# Editing a minibinder against bacterial lumazine synthase

Target, 6,7-dimethyl-8-ribityllumazine synthase: MYREINRTQVPQDIAKDFKIAVVYASWHPEIIDKLIEGAKSTAIEANVPEENLQYFQVAGSYEIPQMVECLARSQTYAAIVPLGCVVQGRTNHFDLICNMLSTSLDQIGRKHAVAVSFGIVTAKDMDQAISRADGTKGNKGQEAMNAALSLAVSMKSAQ

Starting binder, 85 residues: SLFVLDFTNAGGGYYTLRDIETGEEYLLDFDTFLQLSAALMKAYERDDMEDAIVELTDINGNTVIVQADNVRADEDKEYLRRLAQ

The two are predicted to dock like this:
């Protein structure tokens, strides 16, 4: 095993050939716009050509898994990055909704052998949600794109 | 009825919807789980959990009608809490 070659996971020439789907919800556009920018800048820094980033808008978070599965089924994309925002509501269902959403996205990625990350901000209130996108506590879109690219590279290497 | 959605076997492609009042269990495949998930998320975003109803068919062909407000993810915590009342 080559120490120099095997010590880091580098955004490589492999990423330059990746097509990436970014699926984003329409809710809370100020937050979503920041997530998209974080995801886009991350992909560009990893040598994904900007023209290989395709954007798909959906109305709400409930449509995200449906769109992601449609895109995963096509086998067009090395990775799919869902971006959304779920803020705790009036009823005691926040944990259930977040679990169903993450489980759906994980299972879609497994079913279709496509890297699918989790770029959905899940927060107790709007202040927390904003902090997950504006750089104060990082950017969930950046994190989700990093995770998707890392997994896509690993999956391609394992083939 | 009050239901708990159990994710324990999600890695195997199964989801258990358990009626905690009768003990009846409905095994859902992934497509049916997505149907349930979409209905609940839509109701949640629209603040409509008390009125939203979804009809599901489990893998055995058994039908169940579920009100979104009556579904929970944490059976042990919610089940024990309700029994203590």
């Amino acid at each position: 095993m080559y120490r120099e070659i095997n010590r880091t996971q580098v955004p490589q020439d492999i990423a330059k050939d990746f097509k990436i789907a970014v699926v984003y919800a329409s809710w809370h556009p100020e937050i979503i716009d920041k997530l998209i920018e974080g995801a886009k800048s991350t992909a560009i820094e990893a040598n994904v050509p900007e023209e290989n980033l395709q954007y798909f808008q959906v109305a709400g978070s409930y449509e995200i898994p449906q769109m992601v599965e449609c895109l995963a089924r096509s086998q067009t994309y090395a990775a799919i990055v869902p971006l959304g925002c779920v803020v705790q509501g009036r009823t005691n269902h926040f944990d259930l909704i977040c679990n169903m959403l993450s489980t759906s996205l994980d299972q879609i990625g497994r079913k279709h052998a496509v890297a699918v990350s989790f770029g959905i901000v899940t927060a107790k209130d709007m202040d927390q949600a904003i902090s997950r996108a504006d750089g104060t506590k990082g950017n969930k879109g950046q994190e989700a794109m990093n995770a998707a690219l890392s997994l896509a590279v690993s999956m391609k290497s394992a083939q | 009825s009050l239901f708990v959605l159990d994710f324990t076997n999600a890695g195997g492609g199964y989801y258990t919807l358990r009626d905690i009042e009768t003990g009846e269990e409905y095994l859902l495949d992934f497509d049916t789980f997505l149907q349930l998930s979409a209905a609940l998320m839509k109701a949640y975003e629209r603040d409509d959990m008390e009125d939203a109803i979804v009809e599901l068919t489990d893998i055995n062909g058994n039908t169940v009608i579920v009100q979104a407000d009556n579904v929970r993810a944490d059976e042990d915590k919610e089940y024990l809490r309700r029994l203590a009342q």

The target site combines a largely hydrophobic helical surface (Y62, L96, I97, M100, L101) with a loop carrying R90 and H93. The binder covers it with its first helix and nearby strands and loops.

Every structure and effect on binding here comes from computation, not experiment. Each candidate makes replacements in the template, the best binder so far, and is compared with it.

## Y15T/R72W

Q: Binder Y15 grazes target T103 and Q107, while binder R72 hydrogen-bonds to target H93. What do threonine and tryptophan do?

A: The pair is predicted to be harmless but no help, so the template stays. W72 rests against target N92 and H93, perhaps offsetting the lost hydrogen bond with packing.

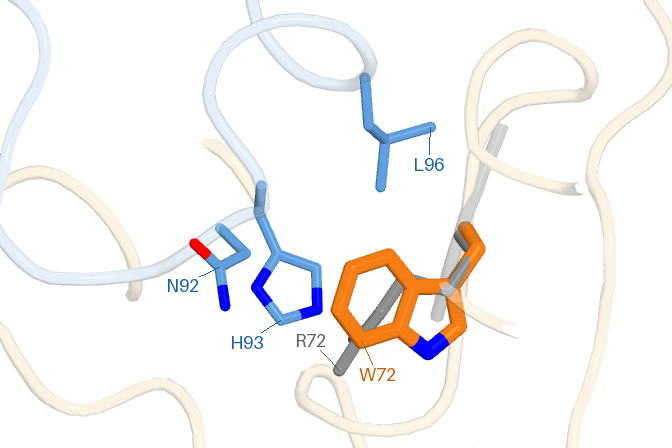
R72W near target N92, H93 and L96, with the old side chain gray, the new orange and target residues blue. Only one of the repeated predictions is pictured each time, with dashes for its possible hydrogen bonds; the text follows the consensus of the predictions, so the two can differ.

## L5S/D69S

Q: Binder L5 touches target M100, and binder D69 makes a backbone hydrogen bond to target H93. What if both become serine?

A: Predicted affinity is lower. The backbone bond survives, but S5 loses steady contact, making lost hydrophobic packing the likelier cause.

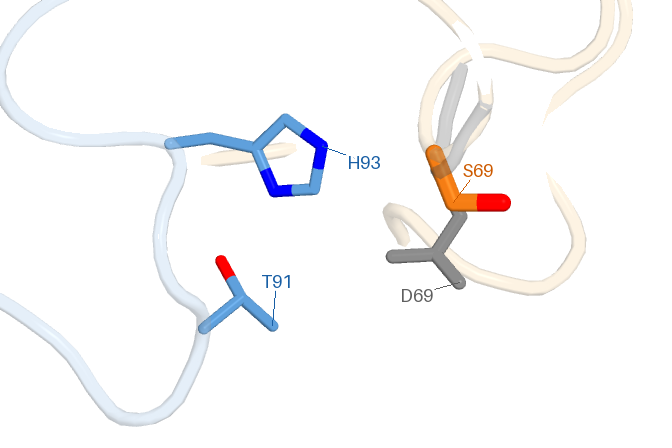
D69S near target T91 and H93.

## G11D/R72Y

Q: Binder G11 brushes target Q107, and binder R72 bonds to target H93. How do aspartate and tyrosine fare?

A: The calculation favors this candidate, which becomes the template. D11 forms a salt bridge with target R110, despite the nearby negative charge of target D106, and Y72 lies against target H93. Either could explain the gain.

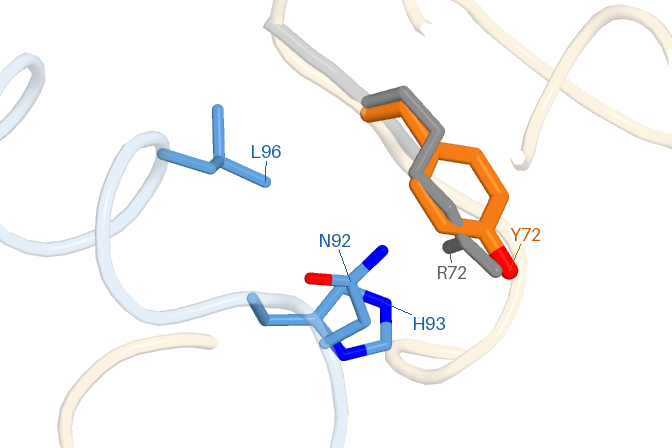
R72Y near target N92, H93 and L96.

## L5Y/E50G

Q: Binder L5 contacts target L96 and M100, and binder E50 pairs with target R90. What about tyrosine and glycine?

A: The predicted effect is negative. Y5 retains only target M100, and the salt bridges from binder positions 50 and 11 disappear, so both packing and charge may contribute.

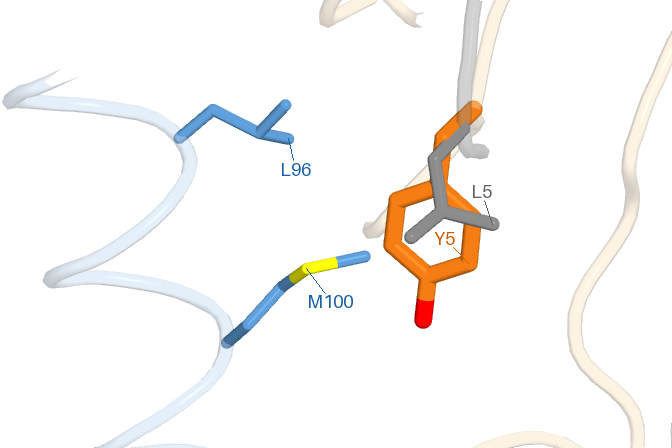
L5Y near target L96 and M100.

## E45Y/D47H

Q: Binder E45 hydrogen-bonds to target W27 and the S61 backbone, while binder D47 pairs with target R90. What if rings replace both acids?

A: Predicted affinity is far lower. Both rings merely skim the target, and binder E50 also loses its salt bridge. Neither ring seems able to stand in for a carboxylate.

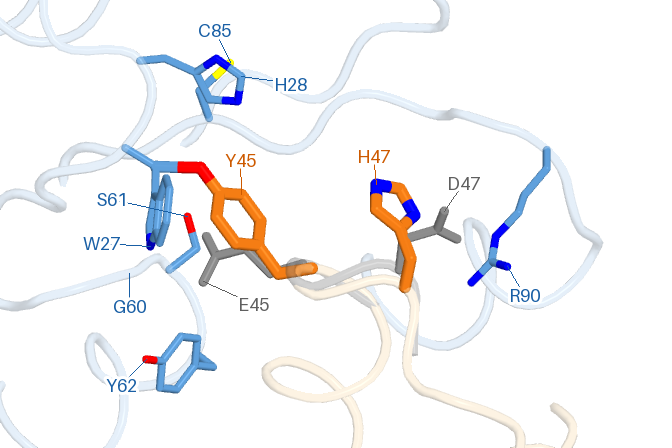
E45Y/D47H near target W27, G60, S61 and R90.

## M49L/Y72R

Q: Binder M49 and Y72 both lean on target H93. What happens with leucine and the original arginine?

A: The calculation disfavors them. L49 touches target T91 and H93, and R72 regains its hydrogen bond. Tyrosine packing may be worth more than that bond, though no candidate isolates it.

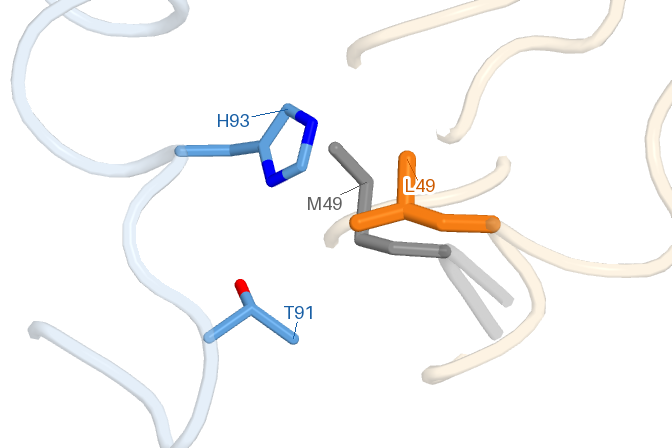
M49L near target T91 and H93.

## F7V/V71E

Q: Binder F7 covers target L96, N99, M100 and T103. Binder V71 touches target L96 and bonds through its backbone to target H93. What do valine and glutamate bring?

A: They are predicted to be very harmful. No reliable bound arrangement emerges, so new contacts are unknown. Removing a ring and adding charge plausibly spoils the hydrophobic patch.

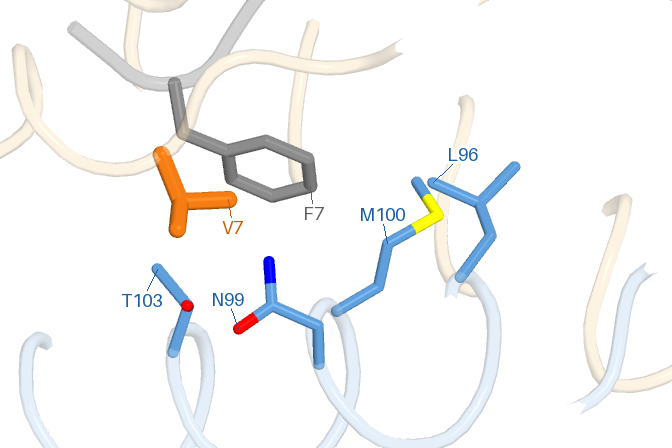
F7V with target L96, N99, M100 and T103.

## E45N/Y79L

Q: Binder E45 bonds to target W27 and S61, while binder Y79 has no lasting target contact. How do asparagine and leucine compare?

A: The pair is computed to be strongly unfavorable. N45 touches target Y62 but loses the hydrogen bonds, suggesting that glutamate's reach and charge matter.

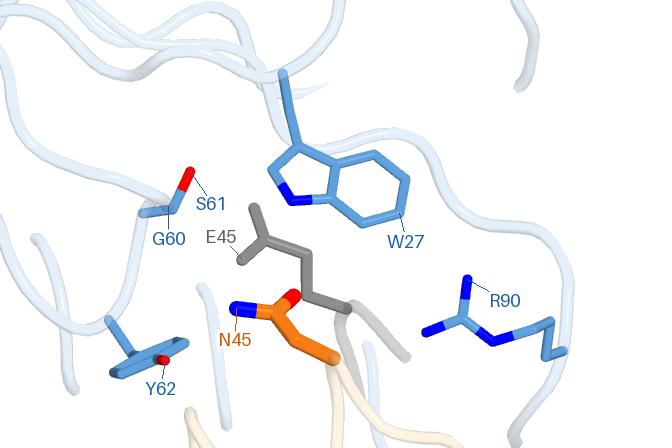
E45N near target W27, S61 and Y62.

## F33D/D47E

Q: Binder F33 sits on target M100, T103 and S104, and binder D47 pairs with target R90. What follows from aspartate at 33 and a longer acid at 47?

A: The calculation strongly disfavors this candidate and cannot place it with confidence. Burying charge where a nonpolar ring sat is the likelier problem.

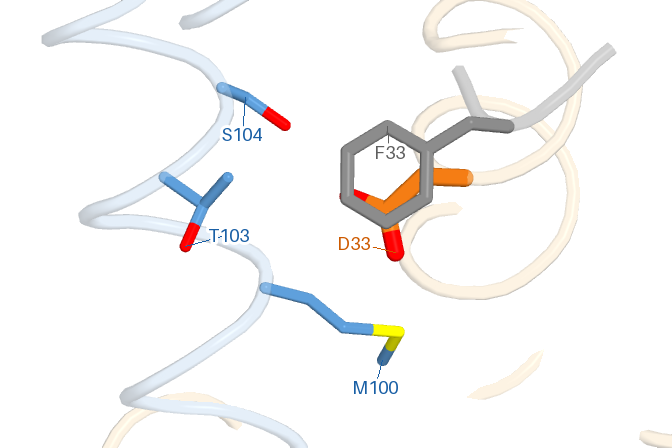
F33D, laid onto the template's pose, with target M100, T103 and S104.

## L34I/S37I

Q: Binder L34 grazes target P65, E69 and S104, and binder S37 meets target M100. What if both become isoleucine?

A: Predicted affinity is lower. I37 still meets target M100, while binder M41 shifts from target P65 to S61. Branched side chains may nudge the helix, but the contacts give no clear explanation.

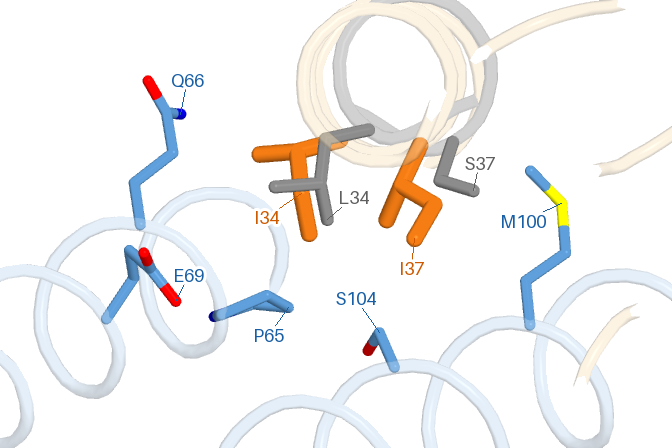
L34I/S37I near target P65, Q66, M100 and S104.

## M49N/A73V

Q: Binder M49 touches target H93, and binder A73 touches target L96. How are asparagine and valine received?

A: The predicted effect is strongly negative, with no dependable model of the complex. Lost packing at 49 or crowding at 73 could be responsible.

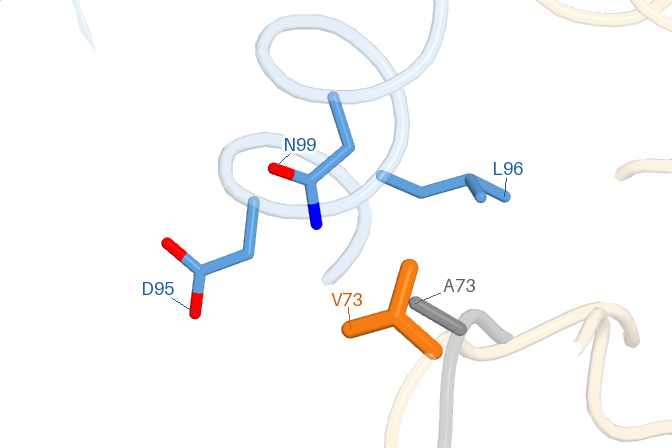
A73V with target D95, L96 and N99.

## D47A/E50S

Q: Binder D47 and E50 both form salt bridges with target R90. What if small, neutral residues replace them?

A: This is predicted to be harmful. Neither keeps a steady contact, suggesting that target R90 benefits from an acidic partner.

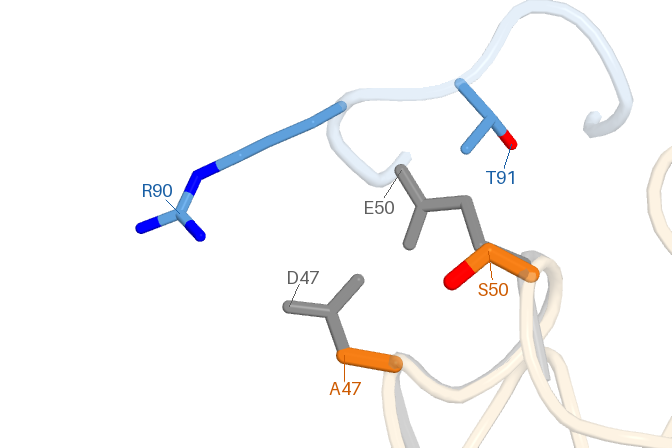
D47A/E50S near target R90 and T91.

## F33Y/M49F

Q: Binder F33 covers target M100, T103 and S104, and binder M49 meets target H93. What do an added hydroxyl and a new ring do?

A: Predicted affinity is much lower. Y33 hydrogen-bonds to target S104 and the M100 backbone but loses T103, while F49 trades target H93 for T91. The new bonds may not repay hydroxyl burial and disturbed packing.

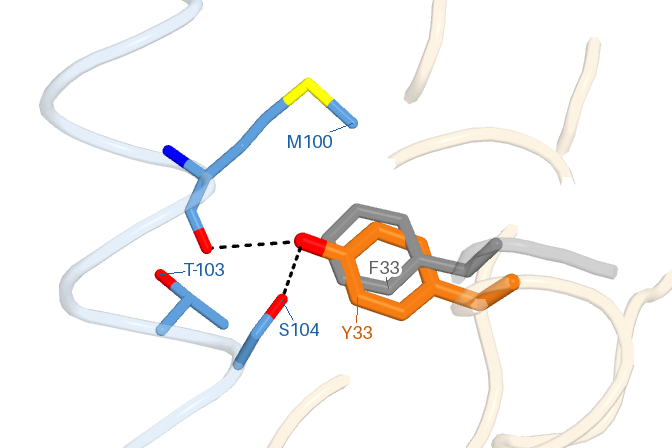
F33Y near target M100, T103 and S104.

## A38T/L40V

Q: Binder A38 brushes target Y62 and Q66, and binder L40 rests on target M100. What about threonine and valine?

A: The pair is computed to be favorable and enters the template. Their own contacts are unchanged, but binder M41 reaches target M100 and binder R46 hydrogen-bonds to target Y62. The helix may settle more snugly.

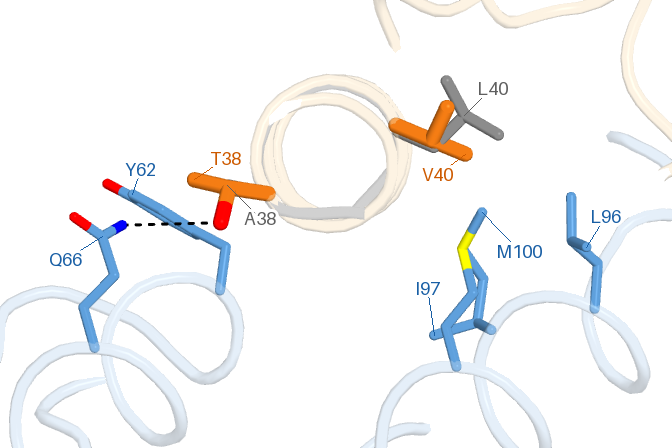
A38T/L40V near target Y62, Q66 and M100.

## A39G/D76E

Q: Neither binder A39 nor D76 steadily contacts the target. What happens with glycine and glutamate?

A: Predicted affinity is about the same, and the template stays. The new residues also lack steady contacts, which probably explains it.

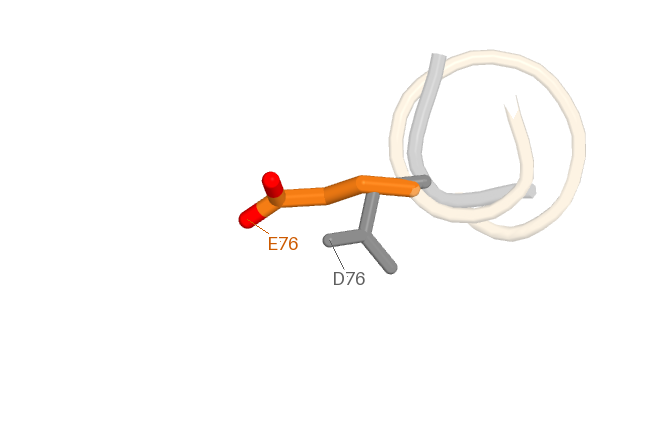
D76E, with no target residue close enough to draw.

## E45H/M49T

Q: Binder E45 lies along target G60, S61 and Y62, hydrogen-bonding to S61. Binder M49 touches target T91 and H93. How do histidine and threonine fare?

A: The calculation strongly disfavors them. H45 only grazes target W27, T49 loses steady contact, and binder D47 loses its salt bridge. This edge of the interface appears to loosen.

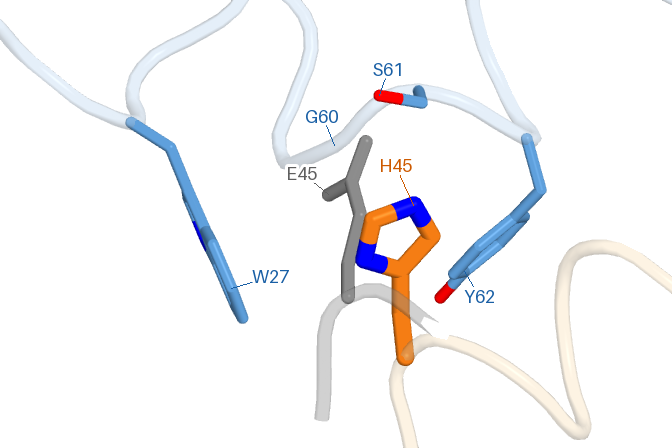
E45H near target W27, G60, S61 and Y62.

## M41L/A68V

Q: Binder M41 nestles among target Y62, P65, I97, M100 and L101, while binder A68 skims target H93. What do leucine and valine change?

A: The predicted effect is negative. L41 loses target P65 and M100, while V68 still only skims. Methionine's longer, flexible chain probably fits better.

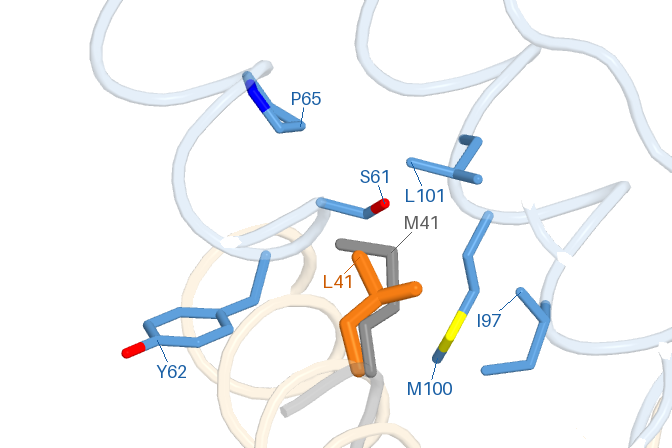
M41L near target Y62, P65, I97, M100 and L101.

## G12K/A73D

Q: Binder G12 has no stable target contact, and binder A73 touches target L96. What if both become charged?

A: Predicted affinity is higher, and both replacements are kept. D73 still touches target L96 and adds a hydrogen bond to target N99, a plausible source of the gain. K12 makes no steady contact but may act indirectly. Elsewhere, binder E78 reaches target N92, and binder D11 leaves target D106 and R110.

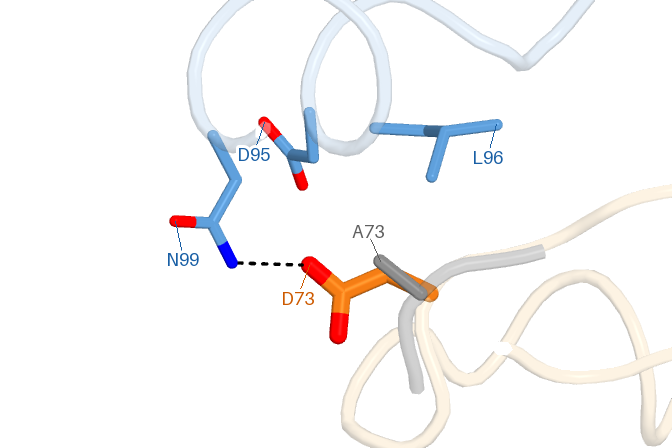
A73D near target D95, L96 and N99.

## G11D/G12K/A38T/L40V/R72Y/A73D together

The best design carries these replacements, and its predicted affinity is far higher than the starting binder's, with a confidently modelled interface.

Final binder: SLFVLDFTNADKGYYTLRDIETGEEYLLDFDTFLQLSTAVMKAYERDDMEDAIVELTDINGNTVIVQADNVYDDEDKEYLRRLAQ

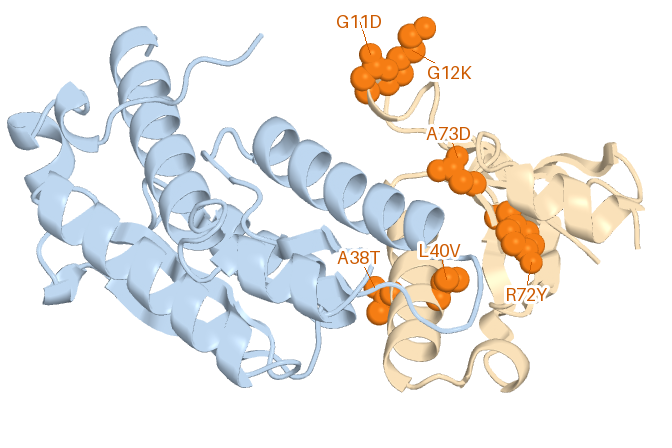
The final complex, target pale blue and binder pale orange, with side chains that differ from the start as orange spheres.

## What this target wants from a binder

Replacements came in pairs, so preferences at single positions are inferences. The predictions favor a nonpolar center: binder F7 and F33 over target M100 and T103, flexible M41 against target Y62, I97 and L101, and V71 on target L96.

Around it, they favor binder E45 hydrogen-bonding to target S61 and W27, an acid such as D47 facing target R90, M49 and Y72 against target H93, and D73 bonding to target N99. Binder T38 and V40 are favored together.

The predictions argue against replacing binder E45, stripping the acids that face target R90, or putting small or polar side chains in the nonpolar center, even where they add hydrogen bonds.